Editing a helical minibinder against a DUF962 domain-containing protein

The starting design was a helical minibinder of 74 residues, modelled against a DUF962 domain-containing protein from Chytriomycetaceae.

Target sequence: MLQAGLFDFKRQYCQYAEYHNDKTNQAIHSVFVPTLLFTAYAMVATYNPSVMWAVAAGYSTYYTILQPVIGGSAGVLVMLGAAGAHAFALNGEAWLGVNPFTVALGVHAFSWIAQFYGHGVHERRAPALLDNLLQAVVLAPFFVWSHAIFDLGFMPKLHKELQDETDKRVAAFKAKK

Starting binder sequence: SEEEEEMEKNFELLKLYLEALYYMMIYFQYMYKRMDLRDEYPDDSPEIIEVSRKIAEAGKKIREIVKKIIKVLQ

Here is the predicted structure of the unmutated complex.
């Protein structure tokens, strides 16, 4: 399914957006998607910082290919987040008095639960996560950032195009209920 | 070494967590399916009973894994 549209920004965005249309669910994701990525990077960095940096470079490159402006800026934020995660992995015990891996694991797990709550209570629909791992693991931070940029008023022509398609998908879902 | 033992512990925790996350995804996927089915079916219908069984199975797996995680952490 996703293989044919791997580099298709509009297709990937709209597939994500139709399941993240509720404003409260969007707010939950805006907090916990970045948190999920940061804690994942921190856990990898406690094990092998070079692997974490390679993964971050891959995320940043893929985002930039999908959309140069939105993806490039998201990539900068990913690289800044990776630097913070690396610093937390090295210094977290000194800062907090606790094992940084264990803290990252606990916060990472809580971040998933918070998002499950957002989908169950506020969105009232969810994608099949095991069939959409690219979206859940890789693309979610990019689309949270895309939404933030659009809300600030950037790229309004692109935002309208994407929102029009998203609205069609949401309307189609509601018509079948 | 102490460093090697800590890395092995962290790797075991990561493996257990990823397995738990897998069953959490199954658990919530069936929870959402049951929520949709309850709009159309009573709780004693075969559809609701089957989904509820799958939810319970996933929940049992998660609890078993959480017990293993607790053991590793002590």
């Amino acid at each position: 399914m996703l293989q044919a549209g791997l580099f298709d920004f509009k297709r990937q965005y709209c597939q994500y957006a139709e399941y993240h249309n509720d404003k409260t669910n969007q707010a939950i994701h805006s907090v916990f998607v970045p948190t999920l990525l940061f804690t994942a990077y921190a856990m990898v960095a406690t094990y092998n910082p070079s692997v974490m940096w390679a993964v971050a470079a891959g995320y940043s490159t893929y985002y930039t290919i999908l959309q140069p402006v939105i993806g490039g800026s998201a990539g900068v934020l990913v690289m800044l987040g990776a630097a913070g995660a690396h610093a937390f992995a090295l210094n977290g015990e000194a800062w907090l008095g606790v094992n940084p891996f264990t803290v990252a694991l606990g916060v990472h797990a809580f971040s998933w639960i918070a998002q499950f709550y957002g989908h169950g209570v506020h969105e009232r629909r969810a994608p099949a996560l095991l069939d959409n791992l690219l979206q859940a693991v890789v693309l979610a931070p990019f689309f949270v950032w895309s939404h933030a940029i659009f809300d600030l008023g950037f790229m309004p022509k692109l935002h309208k195009e994407l929102q029009d398609e998203t609205d069609k998908r949401v309307a189609a879902f509601k018509a079948k209920k | 070494s102490e460093e090697e033992e800590e890395m092995e512990k962290n790797f075991e925790l990561l493996k257990l967590y990823l397995e738990a996350l897998y069953y959490m995804m199954i658990y919530f996927q069936y929870m959402y399916k049951r929520m949709d089915l309850r709009d159309e079916y009573p709780d004693d219908s075969p559809e609701i009973i089957e989904v509820s069984r799958k939810i319970a199975e996933a929940g049992k797996k998660i609890r078993e894994i959480v017990k293993k995680i607790i053991k590793v952490l002590q």

The binder lay with its first helix along a largely hydrophobic surface. Near its N-terminus it met the target's Tyr47, Asn99 and Phe101. Further along, binder Tyr17, Leu21, Met24 and Phe28 followed the target helix from Leu105 to Phe116. Binder Tyr22, Met25, Ile26 and Gln29 faced the target's loop at Ala128 to Leu130. At the far end, binder Tyr32 lay beside target His119, and binder Asp39 formed a salt bridge with target Lys177.

The structures and binding effects described here all came from computational prediction, and none was measured.

1. The first variant carried F28W, enlarging a binder phenylalanine that rested against the target's Phe116. It was predicted to perform about like the starting design and was not kept. The tryptophan touched the same residue, suggesting that there was room for a larger ring but that size alone bought little.

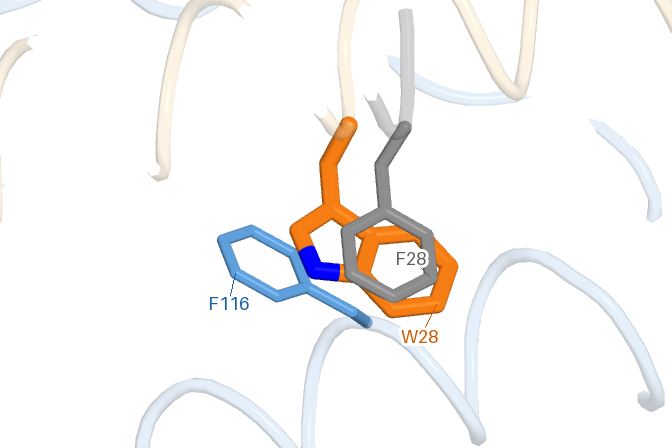
F28W beside target Phe116, with the old side chain gray, the new one orange and target residues blue. Throughout, dashed lines are the polar contacts of just the one model drawn; a bond that most other predictions lack is treated as absent in the text.

2. This variant combined E6F, Y17D and Y32N. Binder Glu6 had hydrogen-bonded to target Asn99, and Tyr17 had covered target Leu105, His108 and Ala109. Tyr32 had touched the target's His119, Gly120 and Ala126 and bonded to the Phe116 backbone. Once the edits were made, the predicted interaction was severely undermined, and the binder could not be placed reliably. Replacing two well-seated rings with short polar groups probably cost much of the packing, though the three effects could not be separated.

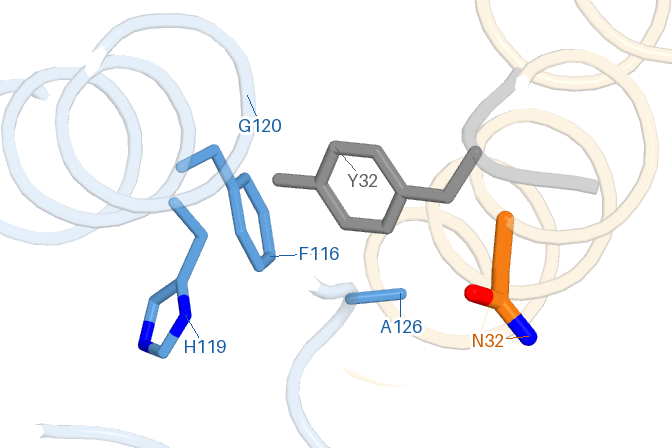
Y32N with target Phe116, His119, Gly120 and Ala126.

3. Next came E6D, L21M and M25W. Binder Glu6 had bonded to target Asn99, Leu21 had leaned on target Trp112, and Met25 had sat among target Trp112, Leu129 and Leu130. The predicted affinity trailed that of the starting design, and the binding geometry was uncertain. A rigid indole may have been too bulky for the space that flexible Met25 filled, but either other edit could have contributed.

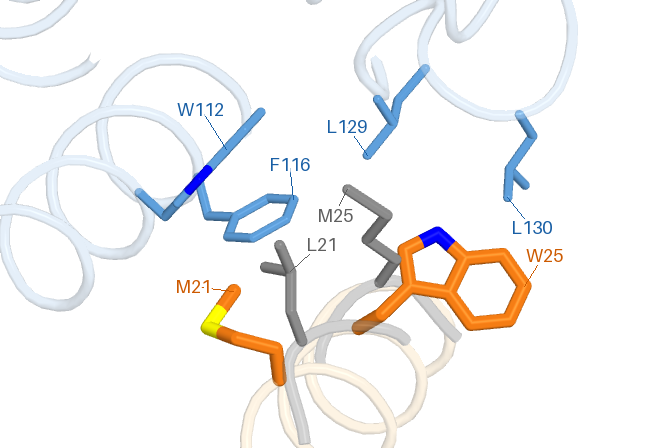
M25W and L21M with target Trp112, Phe116, Leu129 and Leu130.

4. Q29L and M35W changed the binder residues that touched target Ala128 and Arg124, respectively. Predicted affinity decreased relative to the starting design, and no dependable arrangement emerged. Leucine cannot hydrogen-bond through its side chain to an exposed loop backbone, and tryptophan may have crowded Arg124; either was a plausible cause.

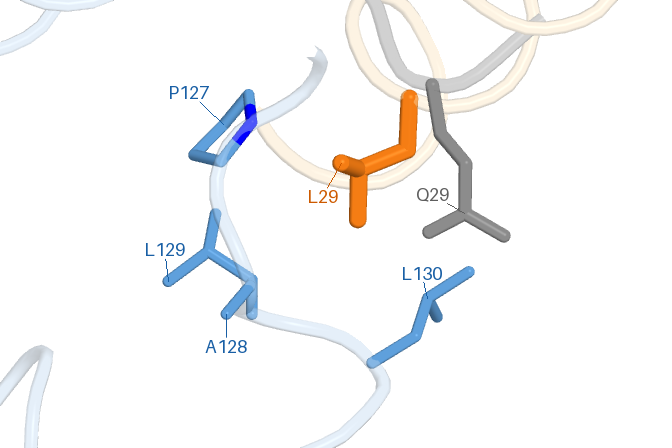
Q29L beside target Pro127, Ala128, Leu129 and Leu130.

5. Y23L, E40F and A58T altered three binder residues that had no consistent contact with the target. In terms of predicted binding, this was neither a gain nor a loss, and the starting design was retained. The replacements also stayed clear of the target, which probably explained the indifference. Elsewhere, binder Gln29 gained a hydrogen bond to the target's Leu129 backbone and Met35 reached target Gly120, without evident benefit.

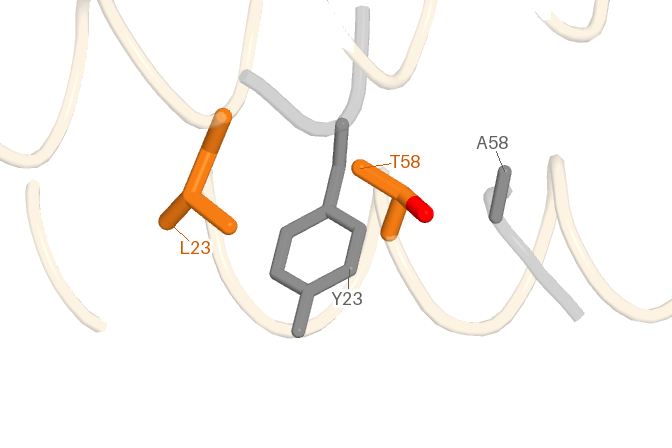
Y23L and A58T, with no target residue near enough to be drawn.

6. This variant carried L13V, Y22K and I26P. Binder Leu13 had touched target Phe101, while Tyr22 and Ile26 had both rested on target Leu130. The binder was predicted to underperform the starting design, and its position was poorly defined. Proline in mid-helix was an obvious suspect, since it breaks backbone hydrogen bonding, although the shorter valine and the charged lysine may also have cost packing.

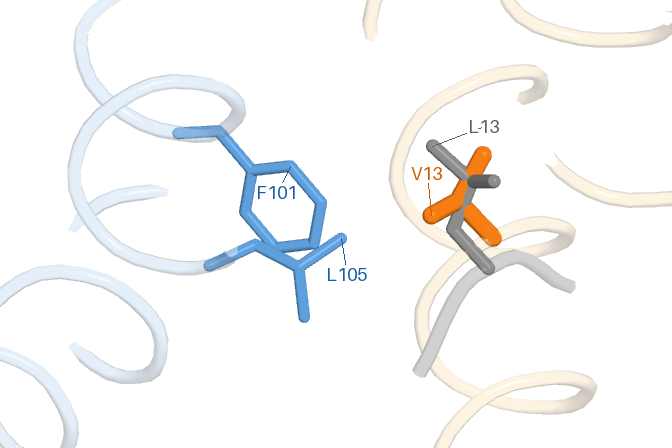
L13V with target Phe101 and Leu105.

7. I26D, F28W and Q29D were made together, at binder positions that had touched target Leu130, Phe116 and Ala128, respectively. The variant was predicted to outperform the starting design by a wide margin and became the best design so far. Asp26 still touched Leu130, and Trp28 still touched Phe116. Asp29 lay against Ala128 and Leu129 and hydrogen-bonded to the backbone of both Leu129 and Leu130. A carboxylate suits exposed backbone amides where a loop enters a helix, so this was an attractive explanation. F28W alone had changed little, which pointed to one or both aspartates, or to their combination with the tryptophan.

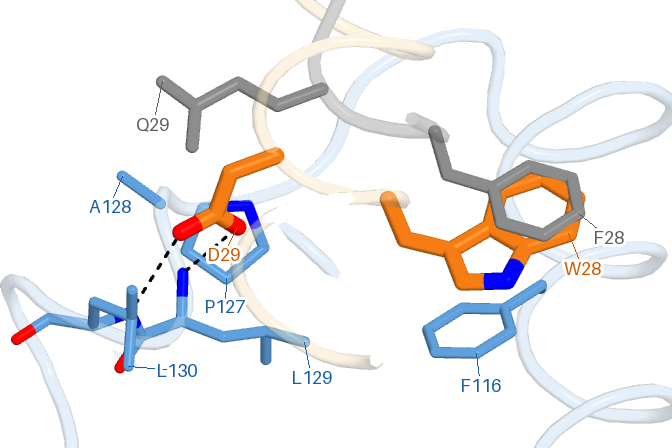
F28W and Q29D with target Phe116 and Pro127 through Leu130.

8. On this new background, F11W and Y22L replaced binder rings that contacted target Tyr47 and Leu130, respectively. With these edits, the modelled interaction was greatly weakened. Trp11 still met Tyr47, but Leu22 only grazed Leu130. The tyrosine's reach may have mattered there, though a poorer fit of the larger ring at position 11 could not be excluded.

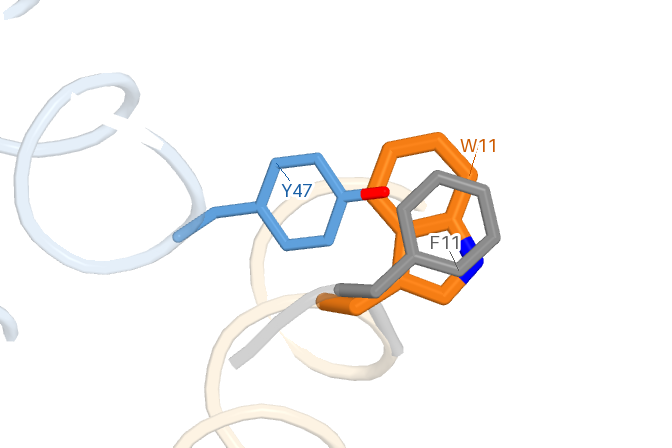
F11W beside target Tyr47.

9. L13S, made alone, changed the binder leucine lying on target Phe101. Its predicted affinity fell below that of the best design so far. Ser13 still touched Phe101, and binder Leu14 now did too. However, binder Met7 and Asn10 lost target Tyr47, and Asn10 lost a hydrogen bond to the target's Thr46 backbone that the best design so far had made. Leucine's nonpolar bulk apparently helped seat this whole end of the helix.

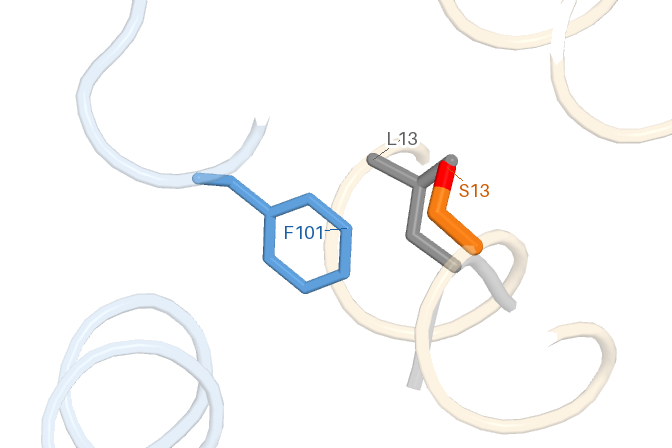
L13S beside target Phe101.

10. M31W replaced a binder methionine that made no lasting contact with the target. Predicted affinity increased relative to the best design so far, and the edit was carried forward. Trp31 reached target Phe116, one helical turn beyond binder Trp28. Its broad ring probably covered hydrophobic surface that methionine had left exposed.

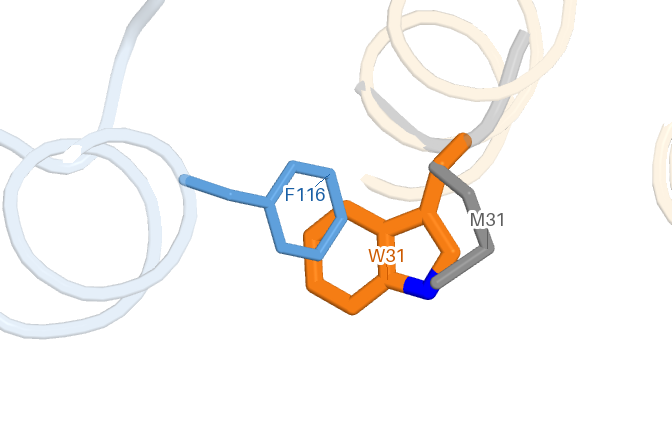
M31W beside target Phe116.

11. This variant combined M25T, Y27E and M35D. Binder Met25 had nestled among target Trp112, Leu129, Leu130 and Leu133, Tyr27 had just brushed target Phe116, and Met35 had touched target Arg124. For predicted binding this was a large step backward, and the complex could not be modelled with confidence. Threonine was probably too short for the hydrophobic hollow, and glutamate ill suited to Phe116. Any attraction between Asp35 and Arg124 did not compensate.

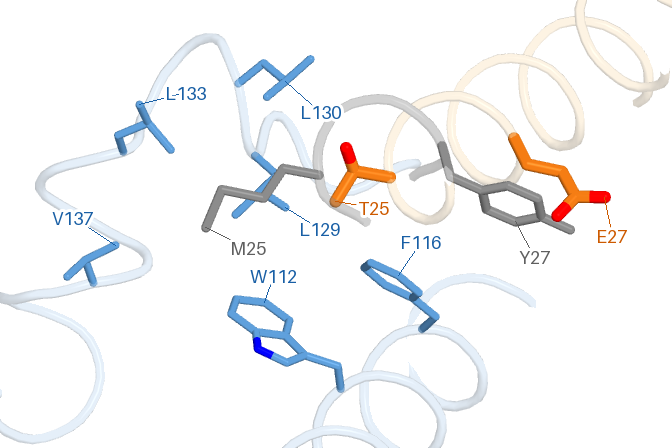
M25T and Y27E with target Trp112, Phe116, Leu129, Leu130, Leu133 and Val137.

12. W31R exchanged the binder tryptophan on target Phe116 for arginine. This binder was predicted to fall far short of the best design so far, with no reliable placement on the target. Methionine had been tolerated here without a steady contact, so losing the ring was probably only part of the cost. A charge beside this hydrophobic patch may have been unfavorable in itself.

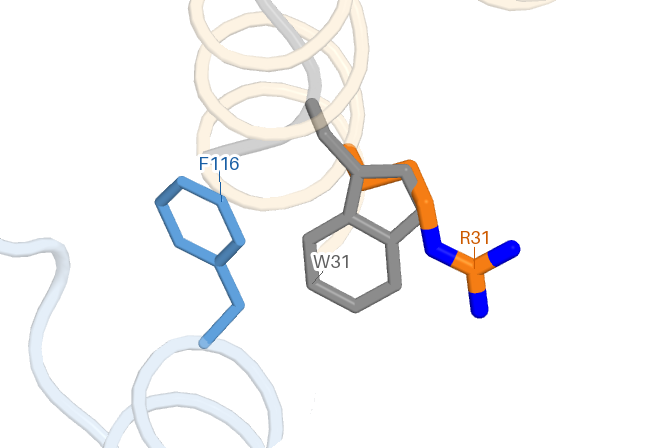
W31R beside target Phe116.

13. M24V and Y27F came next. By this stage binder Met24 rested on target Trp112, while Tyr27 made only glancing contact with target Phe116. The variant was predicted to outperform the best design so far, and both edits were kept. Val24 retained the Trp112 contact, and Phe27 now sat properly against Phe116. Removing the hydroxyl, shortening the neighboring side chain, or both may have let the ring settle closer.

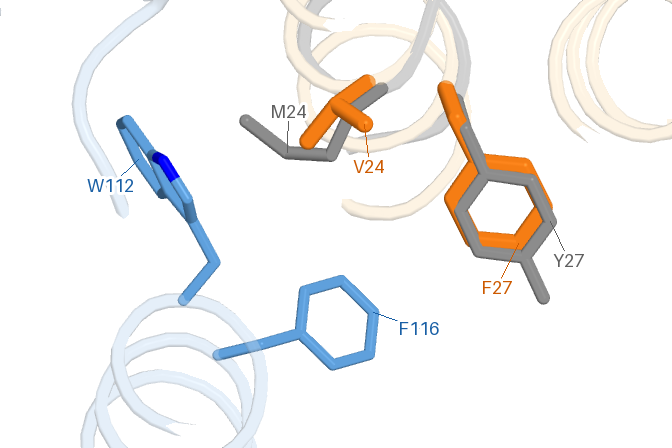
M24V and Y27F with target Trp112 and Phe116.

14. V24E and F27L revisited those binder positions, which touched target Trp112 and Phe116, respectively. Once they were made, the predicted interaction was badly undermined. The binder shifted, with Glu24 lying on Phe116 and Leu27 making no consistent contact. Binder Asn10 left target Thr46 and Tyr47 for Phe101, while Glu6 bonded to target Asn99 and Tyr17 met target Leu105, much as at the start. A charge against the aromatic surface and the loss of a ring plausibly unseated the helix together.

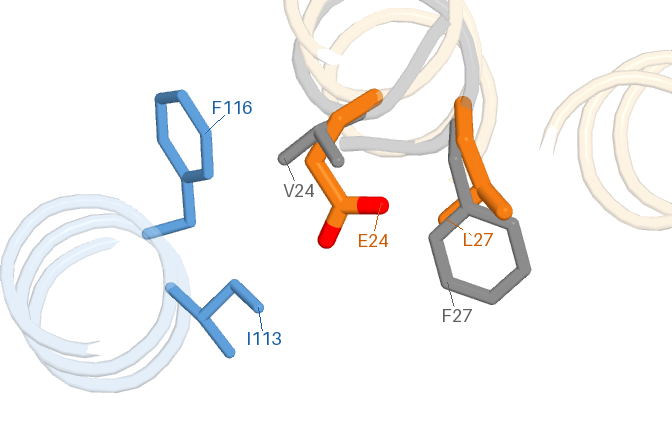
V24E and F27L with target Ile113 and Phe116, the earlier binder superposed on the variant.

15. L13F and Y17M changed binder Leu13, which lay on target Phe101, and Tyr17, which by now touched target Met43 and His108 and hydrogen-bonded to the latter. The predicted affinity trailed far behind that of the best design so far, and the binder's position was unresolved. Methionine could not reproduce the tyrosine's ring or hydroxyl, and phenylalanine may have crowded Phe101; neither edit was tried alone.

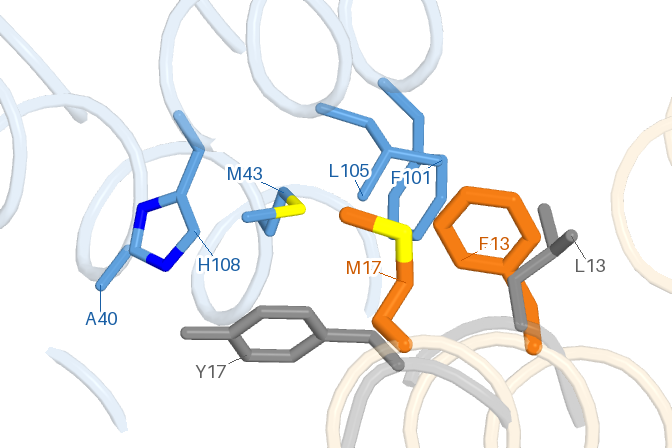
Y17M and L13F with target Ala40, Met43, Phe101, Leu105 and His108, the variant superposed on the earlier design's pose.

The best design overall was variant 13, carrying M24V, I26D, Y27F, F28W, Q29D and M31W. It was predicted to bind far better than the starting design, with a confidently modelled interface.

Final binder sequence: SEEEEEMEKNFELLKLYLEALYYVMDFWDYWYKRMDLRDEYPDDSPEIIEVSRKIAEAGKKIREIVKKIIKVLQ

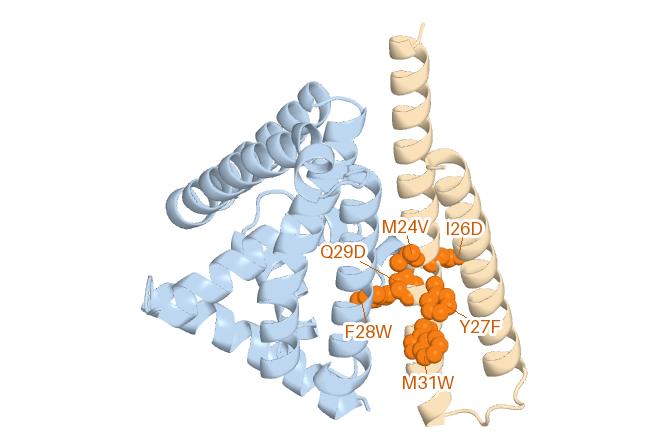
The final complex, with the target pale blue, the binder pale orange and side chains that differ from the start as orange spheres.

The predictions favored aromatic binder residues around target Phe116: Phe27, Trp28, Trp31 and Tyr32. In the final model, Trp28 also reached target Trp112, Gln115, His119, Ala126 and Leu129 and bonded to the Pro127 backbone, while Tyr32 bonded to the backbone of Phe116 and Gly120. Target Trp112 was best served by nonpolar side chains at binder positions 21, 24 and 25, with methionine at 25 extending to target Leu129, Leu130 and Leu133. At the target's loop, the favored design offered Asp29 to the backbone, with Asp26 and Tyr22 beside Leu130. Toward the binder's N-terminus, the predictions favored keeping Leu13 on target Phe101, Tyr17 on target His108, and Asn10 and Phe11 on target Tyr47.

They argued against a charge at binder position 31 and a small polar residue at 13. Less directly, because the edits came in groups, they also disfavored charges at 24 and 27, a much larger or smaller residue at 25, loss of the tyrosines at 17, 22 and 32, and proline within the binding helix.